Mutations in a nanobody against a HicA family toxin

The target was a bacterial addiction module toxin of the HicA family.

Target sequence: MKLPRDVSGRDLVKALCRDWGYRQVHQVGSHIILQTDTPQSHRISIPDHSRLRLGTFSAILRAVAQAKRVSKDDLLRSL

Starting nanobody, numbered sequentially along the chain: QLQLVESGGGLVQAGGSLRLSCTASGRVLQMGWFRQGPGKEREFVASILWSSDRTYYADSVKGRFTISRDNAKNTLYLQMNSLKSEDTAVYYCAKARGYLDEASVRPEENYVVWGKGTRVTVSS

Predicted structure:
């Protein structure tokens, strides 16, 4: 699977909140903190950068995919 | 502005088969089929998470109906086999507001865009 290289932190936050049951609960510096309660409680930090580094983006997708018990492919449909 | 257009409904004899289609005009993530029989409330039939092929079915249709999709055509399908008179209904294609887990996939209030429906009549 090829990851897009130009995803911003804000685009990712918007997609996770719109489609994946996350809400913003804090912002710590340049990091936006999202929380979901389903299927279990999960909290994740998203850098508010205009271009997420690929490693950071991949790690976030992996964490969300695991927490929501879905594939990265499902997540990419939201972006 | 997302639009859902169902097709494939019709009259079929009990024991027969029919395939419904629903073409979406835009991006979808979680899609479902609902139906409303004469004098009944609209009820859940099946749902699919688009990319992973994760599917859910009402108990009344398990083993007889198959939900699927075609990414290239942006089209949702419902293959209905071994049809019974109690399957007579208007069938609706619906888009969920977002990802729905097993606890959230069946209530119709979690679906926000609806097609106009296609009628299926099963005669004995």
């Amino acid at each position: 699977m090829k990851l897009p290289r130009d995803v911003s932190g804000r685009d990712l936050v918007k997609a996770l909140c719109r489609d994946w049951g996350y809400r913003q609960v804090h912002q710590v510096g340049s990091h936006i903190i999202l929380q979901t309660d389903t299927p279990q409680s999960h909290r994740i930090s998203i850098p508010d950068h205009s271009r997420l580094r690929l490693g950071t983006f991949s790690a976030i997708l992996r964490a969300v995919a695991q927490a929501k018990r879905v594939s990265k492919d499902d997540l990419l449909r939201s972006l | 502005q997302l639009q859902l257009v169902e097709s494939g409904g019709g009259l079929v004899q009990a024991g027969g088969s029919l395939r419904l289609s629903c073409t979406a005009s835009g991006r979808v993530l979680q899609m479902g089929w609902f139906r409303q029989g004469p004098g009944k409330e609209r009820e859940f039939v099946a749902s699919i998470l688009w990319s992973s092929d994760r599917t859910y079915y009402a108990d009344s249709v398990k083993g007889r109906f198959t939900i699927s999709r075609d990414n290239a055509k942006n089209t949702l399908y419902l293959q209905m086999n071994s049809l019974k008179s109690e399957d007579t209904a208007v069938y609706y294609c619906a888009k969920a507001r977002g990802y729905l887990d097993e606890a959230s996939v069946r209530p119709e209030e979690n679906y926000v865009v609806w097609g106009k429906g296609t009628r299926v009549t099963v005669s004995s």

All structures and binding outcomes here were predicted from modeled complexes of the toxin and nanobody, and none was measured.

The first design combined R54D in the nanobody's second binding loop (CDR2) with G98N in the third (CDR3). With both in place, predicted binding fell. Arg54 had hydrogen-bonded to the backbone of target Arg69, and Gly98 had only grazed target Asp19. Aspartate cannot donate that hydrogen bond, which may have mattered, but the variant had no reliable pose to inspect. The starting nanobody remained the current lead.

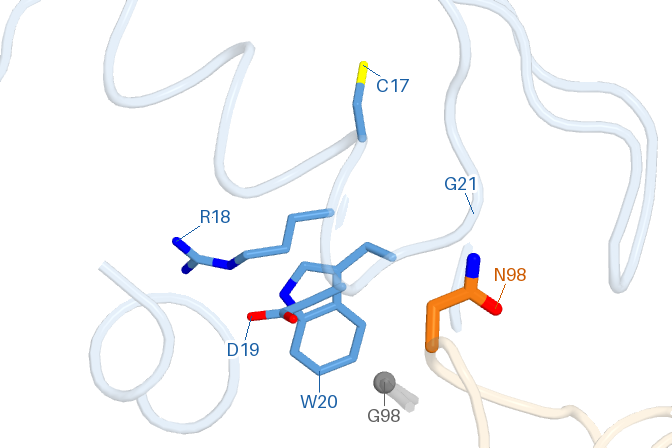
G98N near target Cys17 to Gly21, with the old side chain in gray, the new one in orange and target residues in blue. The close-ups each come from a single predicted structure, whose polar contacts are dashed; only those that persist from model to model count as bonds in the text.

Predicted binding by the L29Y and W50N variant trailed far behind that of the current lead. Leu29, in the first loop (CDR1), had rested against target Trp20, and Trp50 in CDR2 against target Arg77. Both mutations put polar groups at packing sites, a possible cause of the loss, although the new complex could not be modeled with confidence. Neither was kept.

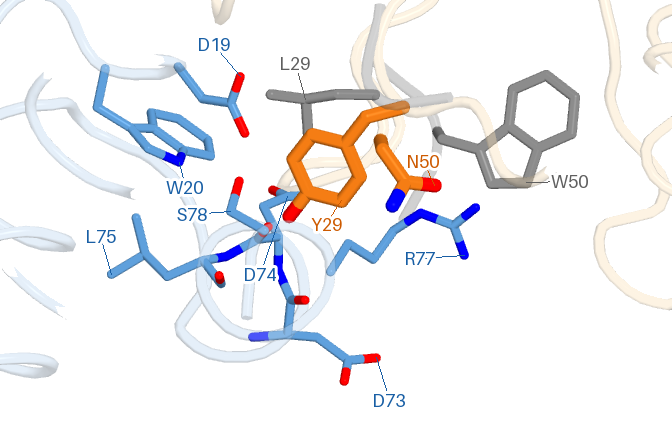
L29Y and W50N laid onto the earlier design's pose, near target Asp19, Trp20, Asp74 and Arg77.

R27E with S52R was computed against the current lead, and the outcome was negative for binding. Arg27 had brushed target Arg77, while Ser52 had hydrogen-bonded to target Asp74 through both backbone and side chain. Arginine complements aspartate in charge but may be too long to replace serine's close fit. No dependable pose emerged to check this, and the pair was dropped.

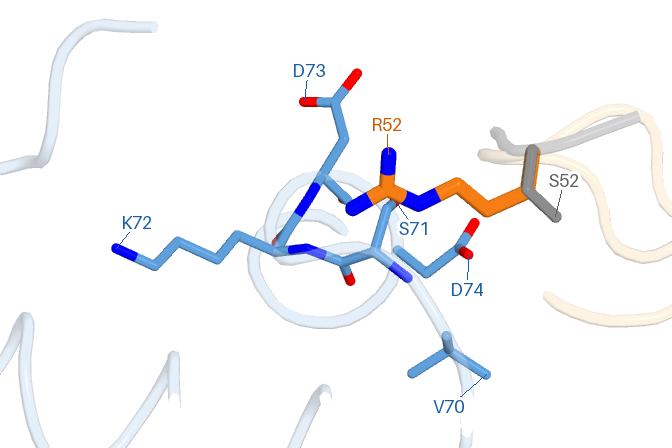
S52R laid onto the earlier design's pose, beside target Val70 to Asp74.

In simulations of the complex, the L100G and R106P variant was predicted to bind far less favorably than the current lead. Neither CDR3 residue had touched the target consistently, and the variant's placement was uncertain, so contacts did not explain the loss. Glycine loosens a backbone and proline restricts it, so this discarded pair may have disturbed the loop's shape.

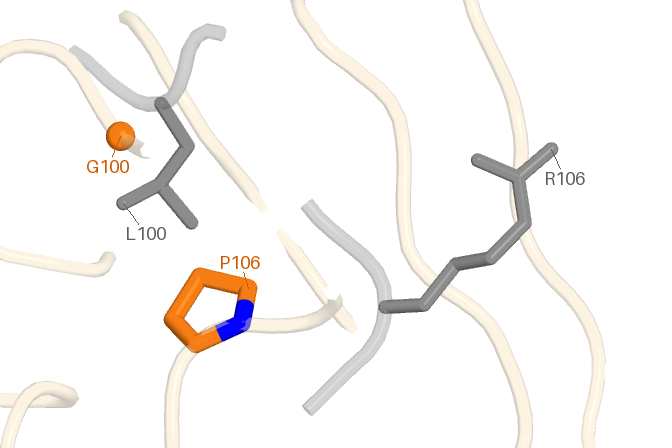
L100G and R106P, with no target residue close enough to be drawn.

With Y99L in place, modeled binding fell. Tyr99 had lain against target Trp20 and Val70, paired its backbone with that of target Asp19, and hydrogen-bonded to the backbone of target Lys68. The variant gave no trustworthy pose, but leucine lacks both the ring and the hydroxyl that probably let tyrosine span this site. Tyr99 stayed.

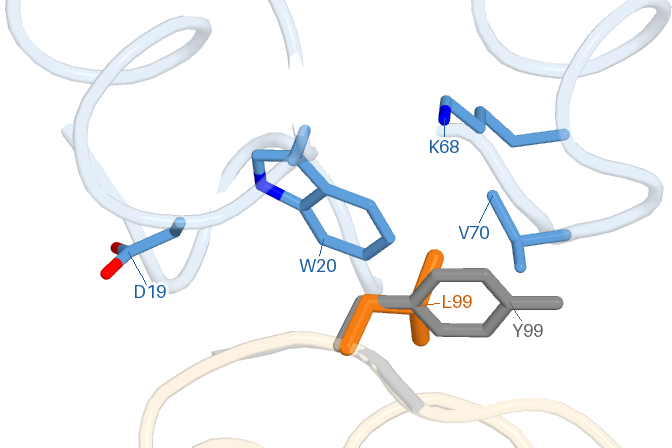
Y99L laid onto the earlier design's pose, among target Asp19, Trp20, Lys68 and Val70.

Predicted binding by the L29F variant surpassed that of the current lead. Leu29 had reached only Trp20 on the target, whereas Phe29 also met Asp19 and Ser78, suggesting that a broad nonpolar ring filled the space better. Elsewhere, Arg27 settled against target Arg18, and Arg54 gained packing with target Val70 and a salt bridge to target Asp74. Val28 lost its backbone hydrogen bond to target Arg77, and Leu49 its packing against target Val70 and Asp74. This design became the current lead.

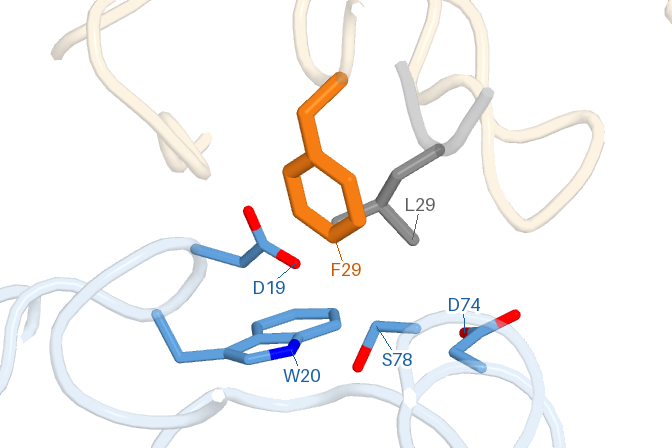
L29F beside target Asp19, Trp20, Asp74 and Ser78.

For G98H with E102A, the computed comparison with the current lead was positive for binding. Gly98 had scarcely reached target Arg18 and Asp19, while His98 lay against target Asp19 and Gly21. Position 102 made no lasting contact before or after. The added packing was a plausible cause, though removing a negative charge could also have helped. Both mutations were carried forward.

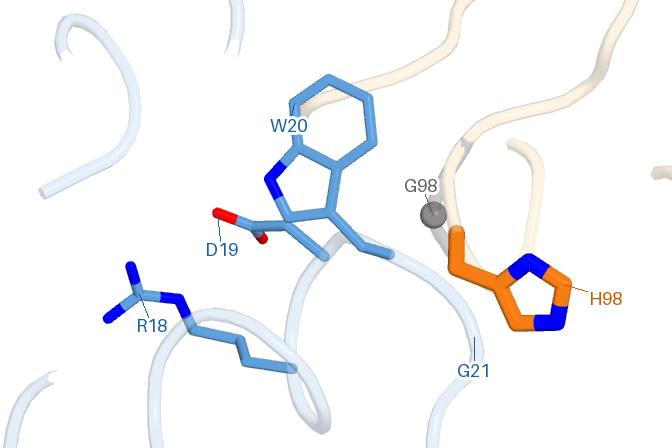
G98H beside target Arg18, Asp19, Trp20 and Gly21.

In simulations, the F29Y variant was predicted to bind far less favorably than the current lead. Phe29 had fitted against target Asp19, Trp20 and Ser78, and one added hydroxyl left the nanobody without a reliable pose. The site probably lacked either room for that group or a hydrogen-bond partner to offset burying it. Phe29 was retained.

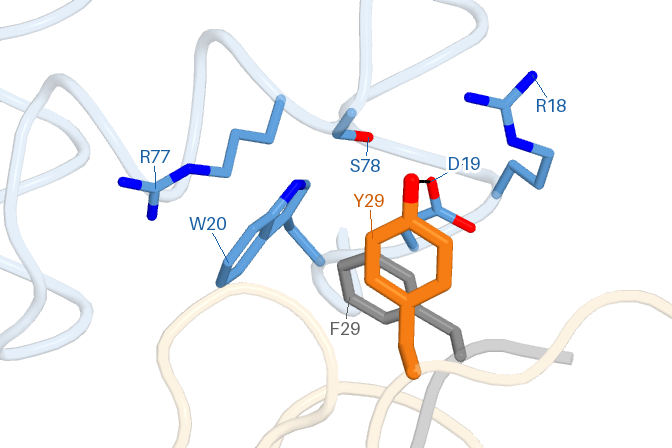
F29Y near target Asp19, Trp20, Arg77 and Ser78.

With R54F in place, predicted binding fell. Arg54 had formed a salt bridge with Asp74, on a target helix, and Phe54 made only glancing contact there. An uncharged ring cannot pair with a carboxylate as arginine does, which likely explained the decline. The current lead was unchanged.

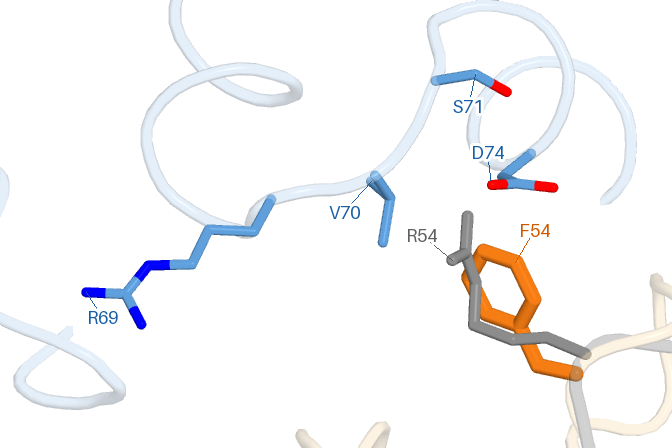
R54F beside target Arg69, Val70, Ser71 and Asp74.

Modeled binding by the F29L and H98Y variant fell far short of the current lead's. Leu29 kept target Asp19 and Trp20 but lost Ser78. Tyr98 added target Arg18 to the histidine's contacts, Arg27 gained a hydrogen bond to target Ser78, and Ser51 gained bonds to target Asp74 and Arg77. The pair was rejected despite these additions. The loss fitted the earlier preference for Phe29, leaving the effect of Tyr98 unresolved.

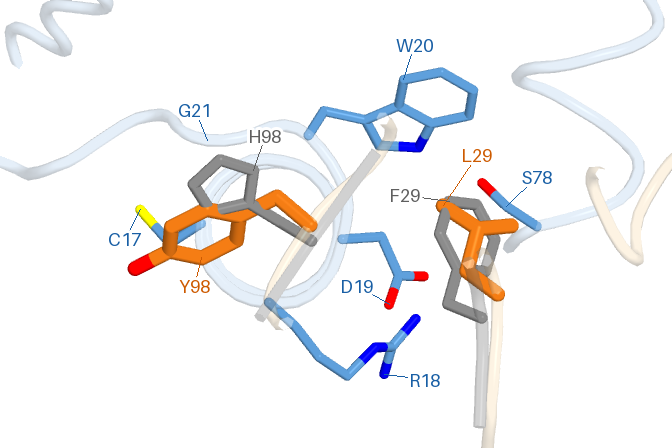
H98Y and F29L near target Cys17 to Gly21 and Ser78.

R27H with D101Y was computed against the current lead and came out positive for binding. Arg27 had made a salt bridge to target Asp19 but sat close to the like charge of target Arg18. His27 packed against and hydrogen-bonded to both, so a mostly neutral ring may have suited these adjacent opposite charges better. Asp101 had skimmed target Pro39, whereas Tyr101 rested on it and on target Arg69. Ser51 gained hydrogen bonds to target Asp74 and Arg77, and Arg54 traded its salt bridge for a bond to the backbone of target Arg69. Either mutation could have driven the gain, and both were kept.

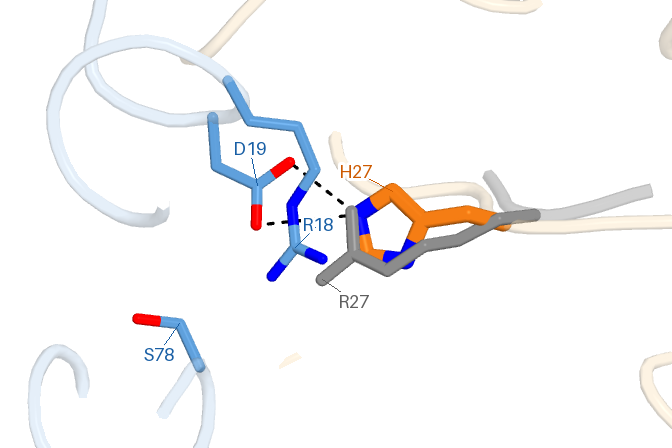
R27H beside target Arg18, Asp19 and Ser78.

In the simulated complex, the Y101D and S104R variant was predicted to bind more favorably than the current lead. The restored Asp101 held on to target Pro39 but not Arg69, and Arg104 reached Thr38 in the same target loop as Pro39, where serine had made no stable contact. Arg54 recovered its contacts with target Val70 and Asp74, and Ser51 met target Ser78. Arginine's length may have helped, though its effect was not isolated. This design became the current lead.

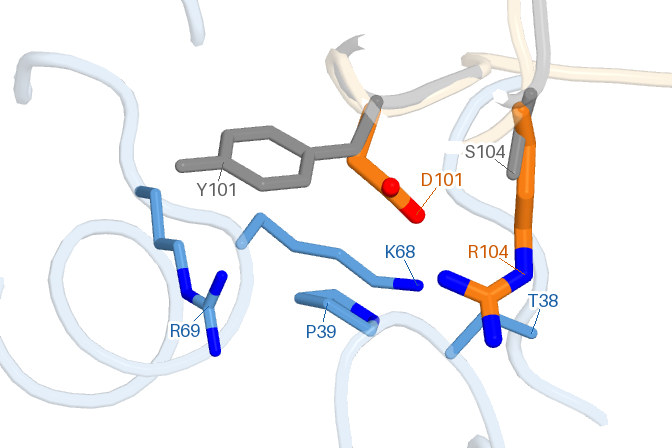
Y101D and S104R near target Thr38, Pro39, Lys68 and Arg69.

With H27Q and H98E in place, predicted binding fell sharply. Gln27 lost the histidine's hydrogen bonds to target Arg18 and Asp19. Glu98 only brushed target Asp19, Gly21 and Thr38, perhaps repelled by the aspartate. Arg54 and Tyr99 also lost their bonds to the backbone of target Arg69 and Lys68, respectively, and Asp101 came off target Pro39. Both histidines stayed.

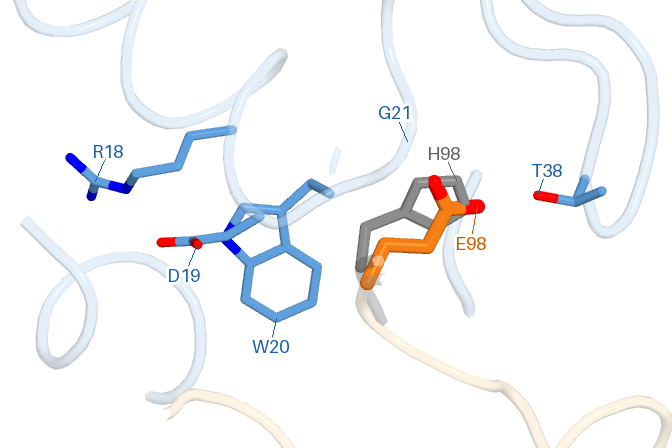
H98E near target Arg18 to Gly21 and Thr38.

Predicted binding by the R54I and Y99I variant lagged far behind that of the current lead. The nanobody adopted a different pose, with Ile54 against target Pro39 instead of Arg69, Val70 and Asp74. Ile99 kept the backbone pairing with target Asp19 and the packing against Trp20 and Lys68, but lost target Val70 and the hydrogen bond to Lys68. The long, hydrogen-bonding side chains had probably helped orient the nanobody, and both were retained.

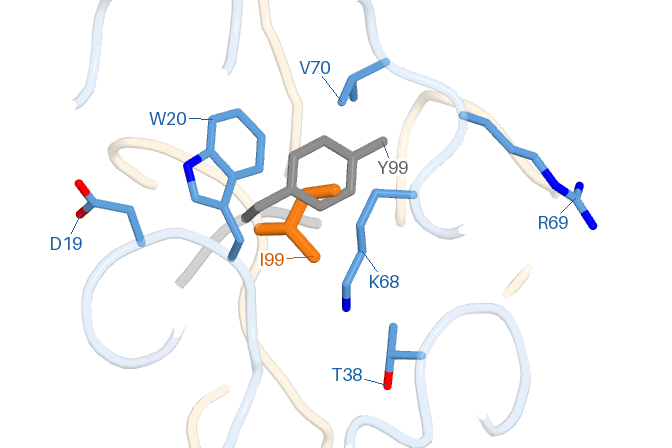
Y99I near target Asp19, Trp20, Lys68 and Val70.

For H27R with F29L, the computed outcome against the current lead was strongly negative for binding. Arg27 regained its salt bridge to target Asp19 and bonded to the backbone of target Ser78, but again sat near the positive target Arg18. Leu29 and Ser51 both lost their packing against target Ser78, and Arg54 lost its salt bridge. Repulsion and poorer filling may each have contributed, and neither reversion was kept.

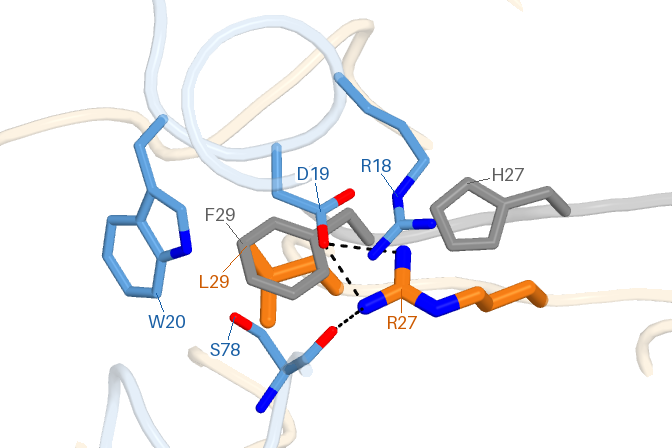
H27R and F29L beside target Arg18, Asp19, Trp20 and Ser78.

In simulations, the F29L and R104K variant was predicted to bind far less favorably than the current lead. Leu29 again fell short of target Ser78, and Lys104, although still positive, hardly touched target Thr38. Ser51 shifted its packing from target Ser78 to Asp74 and His98 gained target Trp20, while Arg54 lost target Val70 and Asp101 lost target Pro39. Every design that restored Leu29 had fared badly, so lysine could not be blamed separately. The pair was dropped.

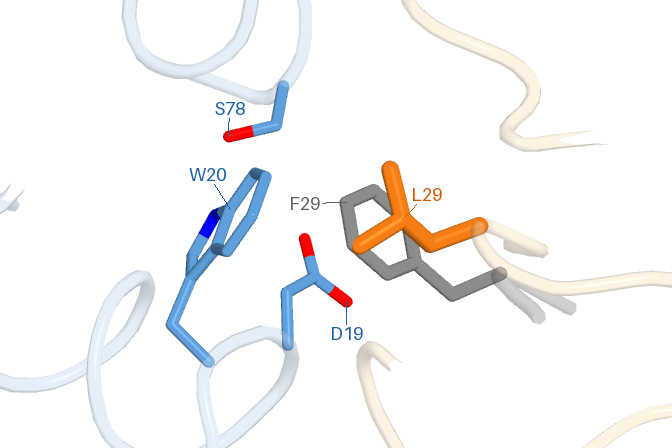
F29L beside target Asp19, Trp20 and Ser78.

The best design overall carried R27H, L29F, G98H, E102A and S104R. It had a confidently modeled interface and was predicted to bind far better than the starting nanobody.

Final sequence: QLQLVESGGGLVQAGGSLRLSCTASGHVFQMGWFRQGPGKEREFVASILWSSDRTYYADSVKGRFTISRDNAKNTLYLQMNSLKSEDTAVYYCAKARHYLDAARVRPEENYVVWGKGTRVTVSS

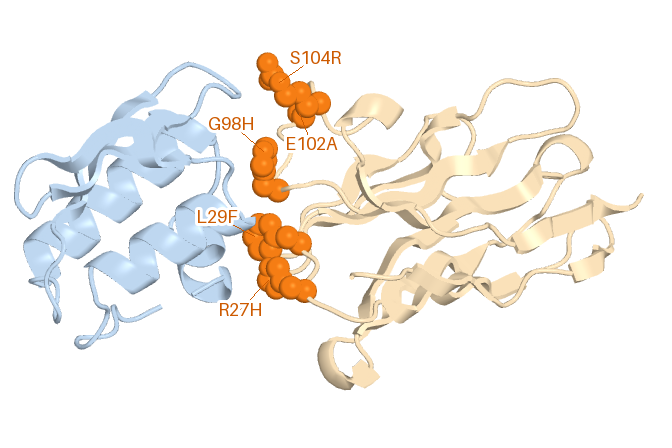
The whole final complex, with the target in pale blue, the nanobody in pale orange and side chains that differ from the start as orange spheres.

The predictions favored a binder with two aromatic residues against target Trp20: Phe29, which also reached target Asp19 and Ser78, and Tyr99, which combined packing with hydrogen bonds to the target backbone. They also favored a long, positive Arg54 facing target Asp74. Single mutations supported these three choices. Support came only from paired mutations for His27 bridging target Arg18 and Asp19, His98 against target Asp19 and Gly21, and Arg104 reaching target Thr38. Ser51, against target Arg77 and Ser78, and Asp101, against target Pro39, completed the interface.

The predictions disfavored tyrosine or leucine at binder position 29, aliphatic residues at 99, and acidic or nonpolar replacements for Arg54. With less certainty, they argued against glutamate at 98, replacing Trp50 or Ser52, and putting glycine and proline into CDR3, even at positions that made no consistent contact with the target.